# Designing a minibinder against the arginine-rich face of RusA

The target is the crossover junction endodeoxyribonuclease RusA from bacteria, an enzyme that cuts four-way DNA junctions. The binder is a 76-residue minibinder, altered a few residues at a time. Nothing here was tested at the bench: the structures and the verdicts on binding are all computed.

Target sequence: MKFFVPGDPIPKQSFRYSRTGGYTDPRVKAWQSTVGYYAELANVKPLTGSVKVSLSFLLKDRRRRDLDNLSKAILDSLNGIAYLDDKQVVDLHIVKALSKDPGVVIEIEEAK

Starting binder sequence: QMSLAERFHDVVEAFLKARGIEAEDFELGIDRDSDGNITDAYYFDEDGSDEHYFDDSDPSYDELIEALNEVLREAQ

In silico complex, binder last:
Amino acid sequence: MKFFVPGDPIPKQSFRYSRTGGYTDPRVKAWQSTVGYYAELANVKPLTGSVKVSLSFLLKDRRRRDLDNLSKAILDSLNGIAYLDDKQVVDLHIVKALSKDPGVVIEIEEAK
Amino acid sequence: QMSLAERFHDVVEAFLKARGIEAEDFELGIDRDSDGNITDAYYFDEDGSDEHYFDDSDPSYDELIEALNEVLREAQ
């Protein structure tokens, strides 16, 4: 199963600090909710066995982005949607490219 | 006796001031890798409405990131 999630990808470990304290960036949950929404629109159903995941990040600029932190947000958001637990992921392929239409292409399949 | 958040802000404020940017109040954004190290920083207007990026092609950005990581390590 393969689908596209539009939006500026937000890393899982993103934090905000006012002068008086810190908190998780609210854009993390918003991005993860968007991922879940498009997965449901694509009729994604939980797989129970080992899974193979491919992530293609389409980024709006050349700013340095930590790919494993970006992928963590996606894999976490798919718990209970594409699989029960992301420990089921045994094969992970991640790439990034520039695009005027930012987002992530997600492909999920059984790893047999 | 400054908090982590105050120390982060002092580092970023000094960095911005050195580049002619006077930012009294702002929200700092920080991304970490899986080991907990700071990999990216950016900042927002006081109300969190507009996001601003540093020039990450500038070697001084790497110095900023290392300075923030030093603050983080000292707080742990």

The site centres on a target strand running from S14 to Y23, with R16, Y17, S18 and R19 in the middle. Beside it lie the target's R27, the loop arginines R62, R63 and R64, and a polar edge with D66, D68 and N69. It is strongly basic, with a few aromatic and apolar patches.

The starting binder answers that charge with acids. In the model, its D10 and E13 form salt bridges with the target's R19, E27 with R16, E51 with R27, and D62 with R64. Binder strand 1 also pairs, backbone to backbone, with the target's Q13, F15 and Y17 through R32, I30 and L28. Binder F8 rests on target Y17, and binder F44 lies against target R16 and R27.

Each candidate below is compared with the template, meaning the best design up to that point.

## 1. G29->I / R32->W

Both mutations fall on binder strand 1. The modelled interface deteriorates, so the template stays as it is. G29 makes only slight contact with the target's F15, whereas I29 leans on target R16. At position 32 the backbone hydrogen bonds to target Q13 and N69 survive, as does the contact with F15, but the hydrogen bond between R32 and target Y17 disappears. That is the one visible loss, and because the two mutations arrive together, neither can be blamed alone.

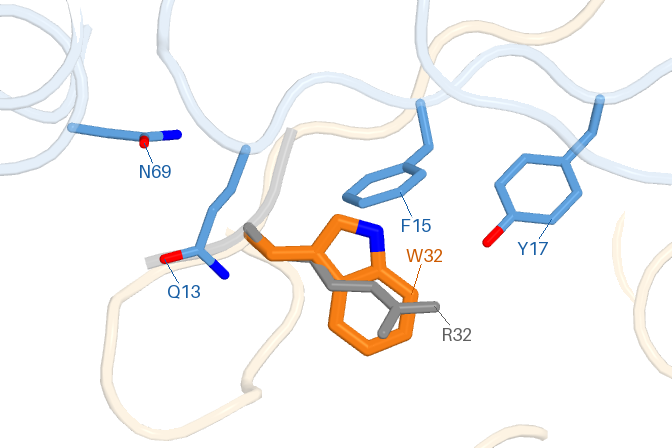
Close-up of R32->W near target residues Q13, F15, Y17 and N69, with the old side chain gray, the new one orange and the target's residues blue. These views use one predicted model apiece and draw its polar contacts as dashes; the text counts only contacts that most of the models share.

## 2. L4->K / D62->P

One mutation sits in binder helix 1, the other in helix 2. Predicted binding is weaker, and the template is kept. K4 gains a fuller contact with target Y17 than L4 had. P62 has no lasting contact, while D62 forms a salt bridge with target R64. The side chain of binder D56 also loses its hydrogen bond to the backbone of R64. Losing a negative charge opposite an arginine is a likely cost, though the pair of mutations leaves the cause open.

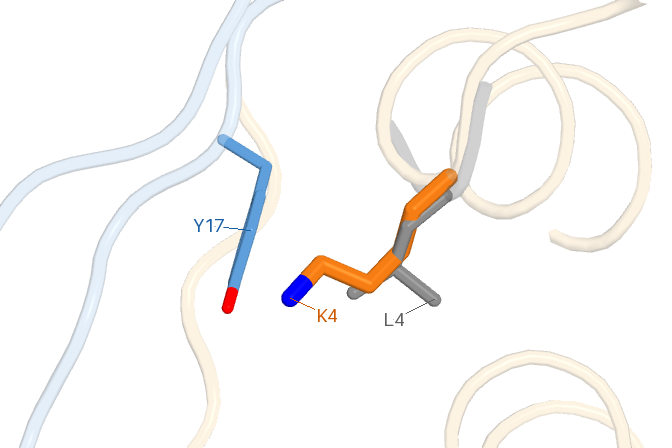
Close-up of L4->K beside target residue Y17.

## 3. A5->D / D31->W / G48->A / E51->D

These four are spread over helix 1, strand 1, a loop and strand 3 of the binder. The modelled interface deteriorates badly, and the candidate is dropped. In the template, A5 touches target G21, D31 hydrogen-bonds to target S14, G48 grazes target R16, and E51 forms a salt bridge with target R27. For the new side chains the model offers no placement that can be trusted, so there are no new contacts to interpret. Putting a large aromatic in place of an acid at 31 may be part of the trouble, but this candidate cannot isolate it.

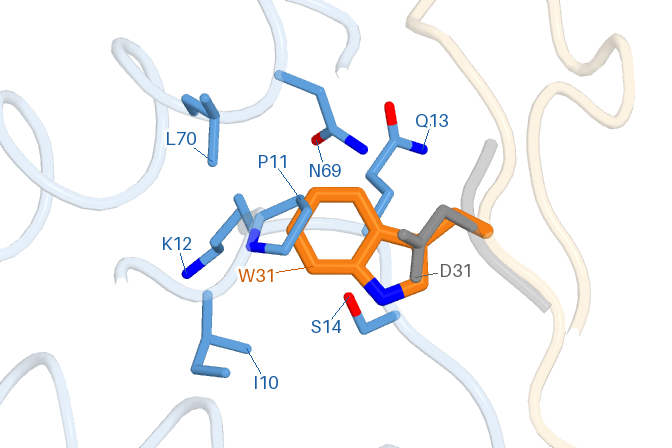
Close-up of D31->W, with the variant laid onto the earlier design's pose, near target residues including P11, Q13, S14 and N69.

## 4. L72->Y

This single mutation is in binder helix 2. Predicted binding is weaker, and the template holds. Neither L72 nor Y72 has a steady contact with the target, and no other contact changes. The interface therefore doesn't explain the result. An effect on the binder's own packing is possible, but the contacts cannot show it.

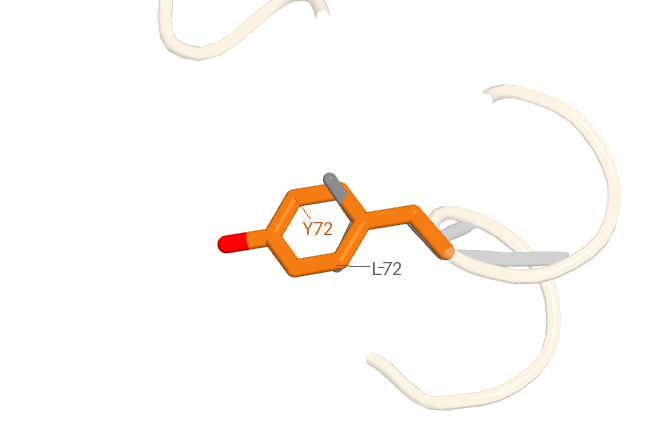
Close-up of L72->Y, where no target residue is close enough to be drawn.

## 5. H9->V

This mutation is in helix 1, facing the middle of the target strand. The modelled interface improves, and V9 becomes part of the template. H9 touches target Y17, S18 and R19, and its side chain hydrogen-bonds to the backbone of Y17. V9 gives up that bond and the Y17 contact but still rests on S18 and R19. Nearby, binder A5 now touches Y17, and binder Y53 hydrogen-bonds to target R63. A small apolar side chain seems to suit this spot better than a polar ring.

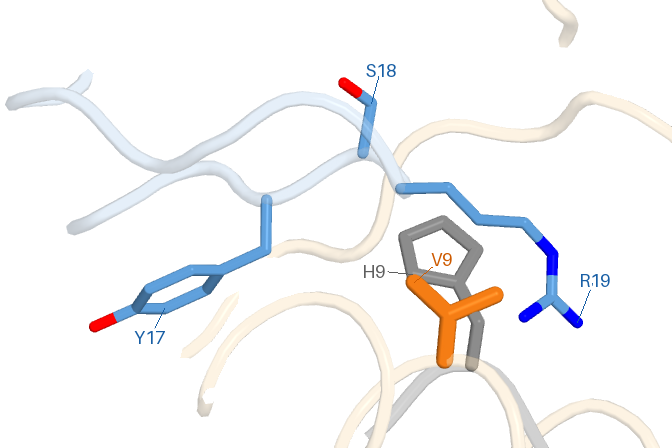
Close-up of H9->V beside target residues Y17, S18 and R19.

## 6. S57->E

Position 57 is in a binder loop near the target's arginines. Predicted binding is essentially unchanged, so the template stays put. Neither serine nor glutamate makes a steady contact here. The one difference is elsewhere, where binder D40 forms a salt bridge with target R63. An extra acid near a basic surface is plausible on charge grounds, but without a direct partner it appears to add little.

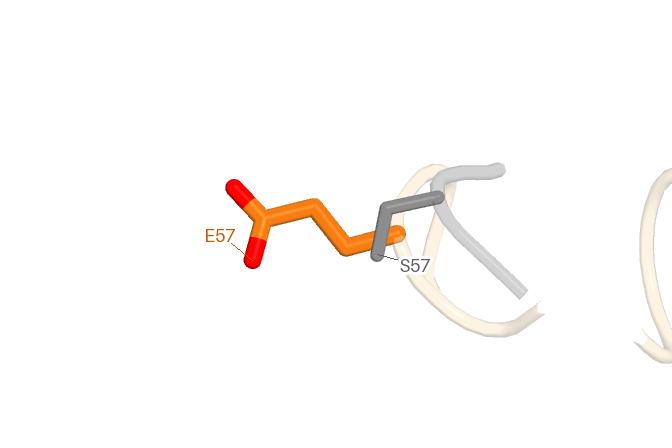
Close-up of S57->E, where no target residue is close enough to be drawn.

## 7. F8->L / F44->L

Two phenylalanines become leucines, one in helix 1 and one in strand 2. The modelled interface deteriorates sharply, and the template is retained. L8 still sits on target Y17, as F8 does, and V9 gains a contact with Y17 as well. At 44 the change is greater: F44 lies against target R16 and R27, while L44 only grazes R16. The salt bridge between binder E27 and target R16 is lost too. An aromatic ring can stack against arginine in a way leucine cannot, so position 44 is the likelier weak point, though not a proven one.

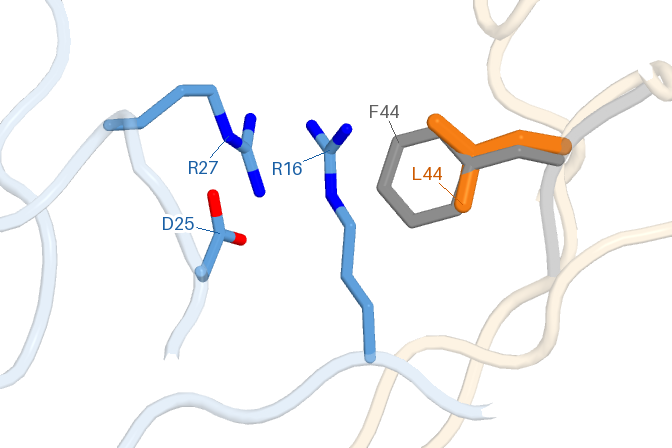
Close-up of F44->L near target residues R16, D25 and R27.

## 8. E27->L / F44->L

Here the same change at 44 is paired with one in strand 1. Predicted binding is weaker, and the template survives again. E27 forms a salt bridge with target R16 and a hydrogen bond with target Y23, while L27 rests on target S18 instead. L44 is again left with a marginal contact to R16. Binder A5 loses its touch on Y17, and Y53 loses its hydrogen bond to R63. The missing aromatic contact at 44 could account for the drop, but so could the lost salt bridge at 27.

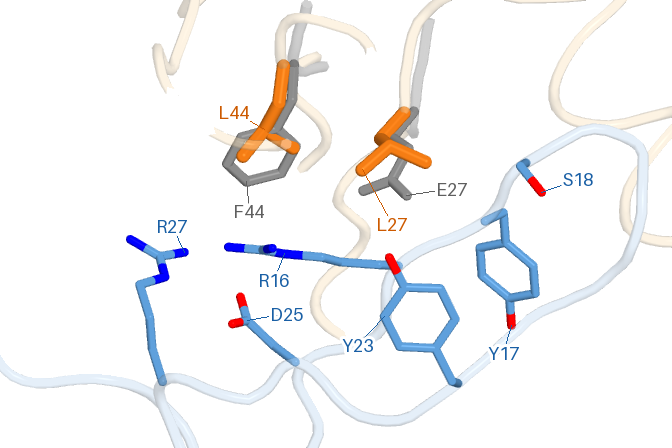
Close-up of E27->L / F44->L near target residues including R16, S18, Y23 and R27.

## 9. E51->D

This one shortens an acid in strand 3 and changes nothing else. The modelled interface deteriorates, so E51 stays. D51 keeps the salt bridge with target R27, and the uneasy closeness of binder D33 to target D66, two like charges, is no longer seen. On contacts alone the candidate looks no poorer. Aspartate is one carbon shorter than glutamate, so it may reach R27 less comfortably, but that is a guess the contact list doesn't confirm.

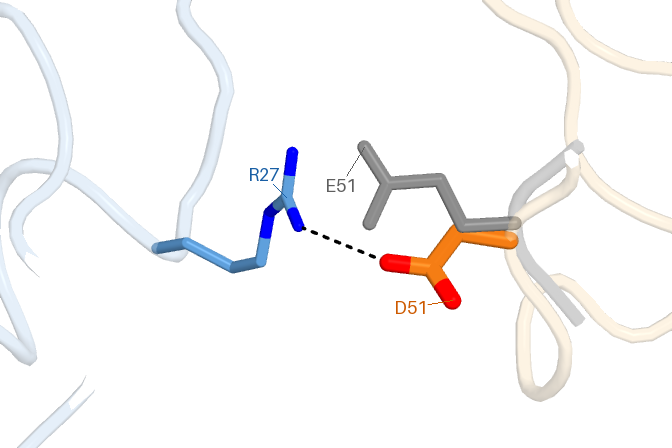
Close-up of E51->D beside target residue R27.

## 10. V9->Y / L28->M / I30->Y / F44->Y

Four contact positions change at once, in helix 1 and strands 1 and 2. Predicted binding is much weaker, and the template is unchanged. In the template, V9 rests on target S18 and R19, L28 and I30 pair with the target strand and touch Y17, and F44 covers R16 and R27. The model has no reliable placement for any of the four replacements. Bulkier, more polar tyrosines may fit poorly at 9 and 30, but the mutations cannot be separated.

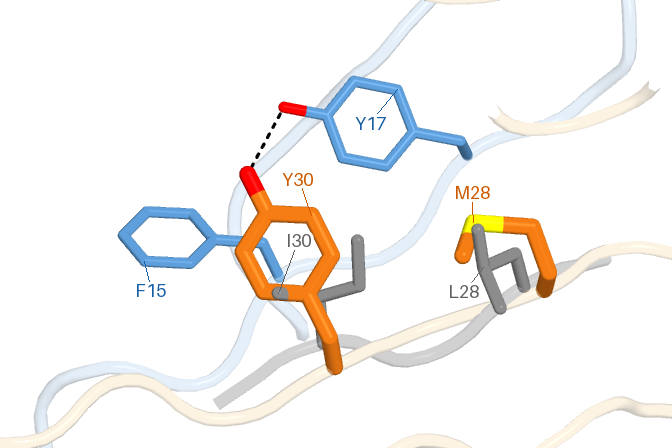
Close-up of I30->Y / L28->M near target residues F15 and Y17.

## 11. E27->L / R32->L / D56->V / S57->E

Two mutations are in strand 1 and two in the loop facing the target's arginines. The modelled interface improves, and all four join the template. L27 swaps the salt bridge with target R16 and the hydrogen bond with Y23 for contact with S18. L32 keeps its backbone hydrogen bonds to target Q13 and N69 and rests on Q13 and F15. V56 loses the salt bridge with target R64 but keeps a backbone hydrogen bond to it, and touches R62 and R63. E57 just reaches R62, and binder D40 forms a salt bridge with R63. Modest apolar side chains may suit these patches, but the gain belongs to the set. S57->E alone made no difference on the earlier template.

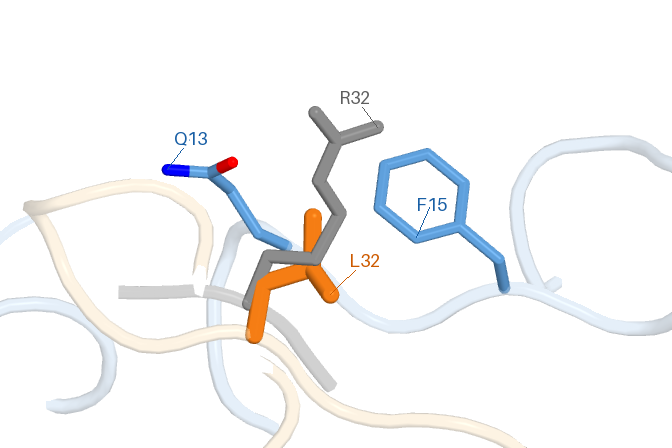
Close-up of R32->L beside target residues Q13 and F15.

## 12. F8->L / T39->V

One mutation is in helix 1, the other in strand 2. Predicted binding is stronger, and both enter the template. L8 rests on target Y17 just as F8 does, and V9 now touches Y17 too. At 39, threonine and valine alike only skim target R64. Leucine's smaller bulk may let V9 share the Y17 surface, but T39->V could also contribute. F44 is intact here, unlike in the earlier candidate that carried F8->L.

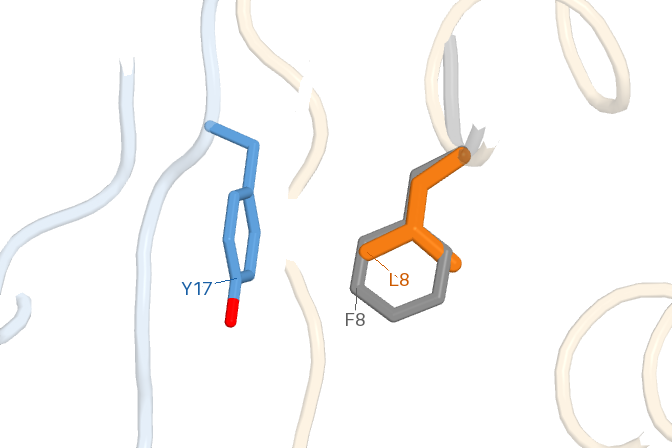
Close-up of F8->L beside target residue Y17.

## 13. I30->M / V39->F / Y42->N / E51->D

The mutations cover all three binder strands. The modelled interface deteriorates severely, and none is kept. M30 preserves the backbone pairing with target F15 and the contact with Y17. F39 gains contacts with target R64, R65 and D66. N42 loses the hydrogen bond that Y42 makes with target R27, and D51 still forms its salt bridge there. Elsewhere, binder S34 loses its hydrogen bond to target D68, D33 its contact with D66, and V56 its contact with R62. Bulk at 39 may disturb this edge, but E51->D was already unfavourable alone, so the blame is shared at best.

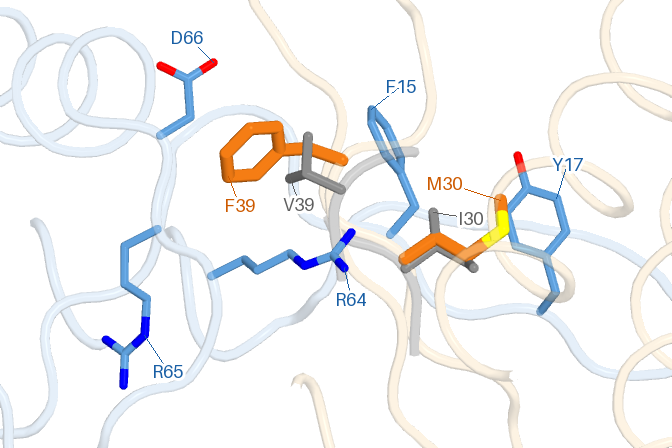
Close-up of I30->M / V39->F near target residues including F15, Y17, R64 and D66.

## 14. Y42->L

This is a single mutation in strand 2. Predicted binding holds level, and Y42 remains in the template. The hydrogen bond from Y42 to target R27 goes, and L42 rests on target R63 instead. Binder D40 adds contacts with R63 and R64, including a side-chain hydrogen bond to the backbone of R64. The new contacts may roughly offset the lost one.

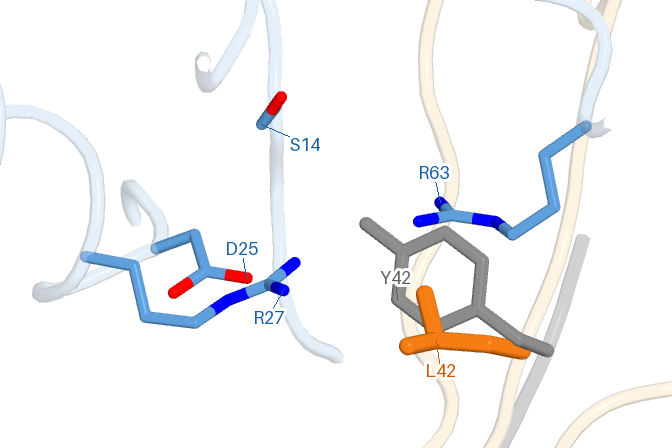
Close-up of Y42->L near target residues S14, D25, R27 and R63.

## 15. D31->F

Only strand 1 changes, at a position facing the target's S14. The modelled interface deteriorates by a wide margin, and D31 stays. The aspartate hydrogen-bonds to S14. F31 loses that bond but touches target P11, S14, R63 and R65, so it has more contacts and a much poorer prediction. Swapping an acid for a neutral ring near arginines probably costs more in charge and polarity than the added surface returns.

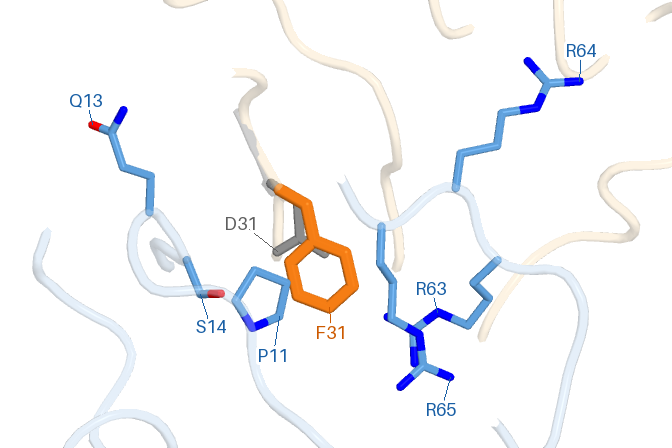
Close-up of D31->F near target residues including P11, S14, R63 and R65.

## 16. E13->L / D33->E / E51->D / D62->E

Four acidic positions change, three of them to another acid. Predicted binding is weaker, and the template stands. L13 loses the salt bridge with target R19 and scarcely meets it. E33 has only faint contact with target Q13, D66 and N69, where D33 rests on D66. D51 keeps its salt bridge with R27, but E62 loses the one D62 makes with R64. Two lost salt bridges are a reasonable explanation, with E51->D a further suspect.

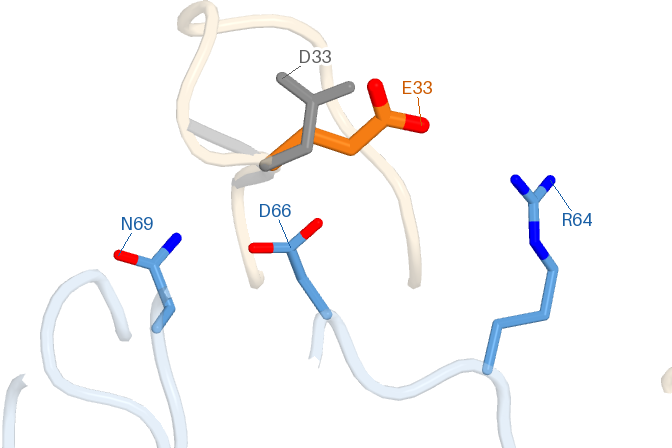
Close-up of D33->E near target residues R64, D66 and N69.

## 17. S34->L / E51->K / V56->W / D62->N

The last set touches two loops, strand 3 and helix 2. The modelled interface deteriorates heavily, and the template is unchanged. L34 touches target D68 and N69 but loses the hydrogen bond S34 makes with D68. K51 places a positive charge near target R27, where E51 forms a salt bridge. W56 covers R62 and R63 without the backbone hydrogen bond to R64, and N62 keeps only a hydrogen bond to R64. Like charges at 51 are the plainest suspect, though four mutations share the result.

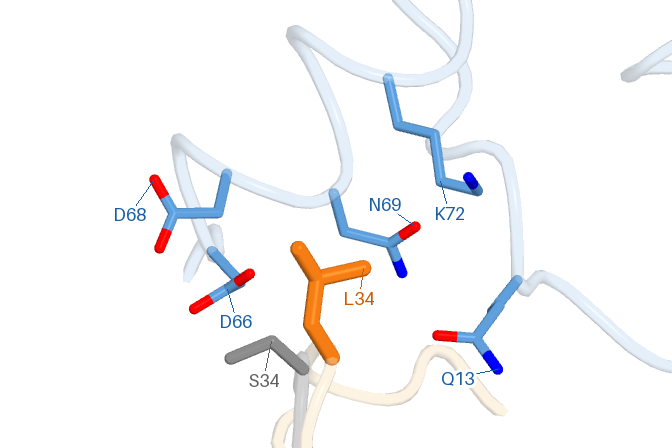
Close-up of S34->L near target residues including Q13, D66, D68 and N69.

## The best design

The best design is the template set by F8->L / T39->V. It also carries H9->V, E27->L, R32->L, D56->V and S57->E, and its predicted binding is far stronger than the starting design's.

Final binder sequence: QMSLAERLVDVVEAFLKARGIEAEDFLLGIDLDSDGNIVDAYYFDEDGSDEHYFDVEDPSYDELIEALNEVLREAQ

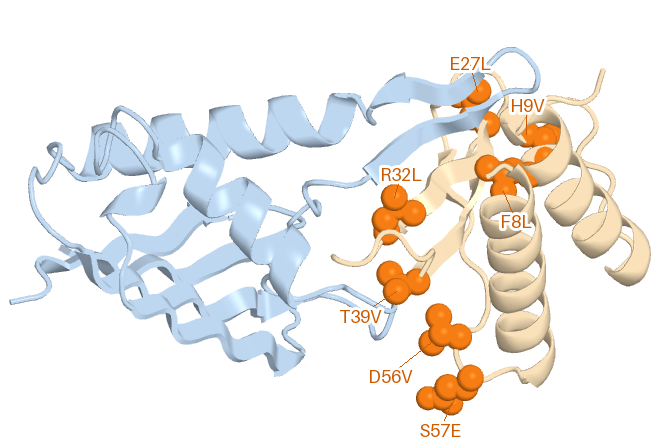
The whole final complex, with the target pale blue, the binder pale orange and the side chains that differ from the start shown as orange spheres.

## What this target wants from a binder

The predictions favor acids placed opposite particular arginines, not negative charge everywhere. In the final model, binder D10 and E13 meet target R19, D40 meets R63, E51 meets R27 and D62 meets R64. Position 51 has the clearest evidence: glutamate beats aspartate in a direct test, and lysine appears only in a heavily losing set. Every replacement at 62 also lost, but always in company. The acids at 27 and 56 proved replaceable, at least together.

Along the target strand, the predictions favor modest apolar side chains: L8 and V9 by Y17, L27 by S18, and L32 by F15. Only H9->V was tested alone. L28 and I30 pair with the target's backbone, and the replacements tried there came only in losing sets.

F44 is best kept aromatic and nonpolar, since leucine and tyrosine both appeared only in losing candidates, though never alone. D31 should stay acidic: phenylalanine alone was much worse, and tryptophan was in another heavily losing set. Keeping D33 and S34 by the target's D66 and D68 is sensible but less certain. Position 42 tolerates tyrosine or leucine, and 57 tolerates serine or glutamate.

What to avoid is bulk that adds contact at the price of a polar or charged partner, and positive charge facing the arginines. L72 is also best left alone, although its contacts don't say why.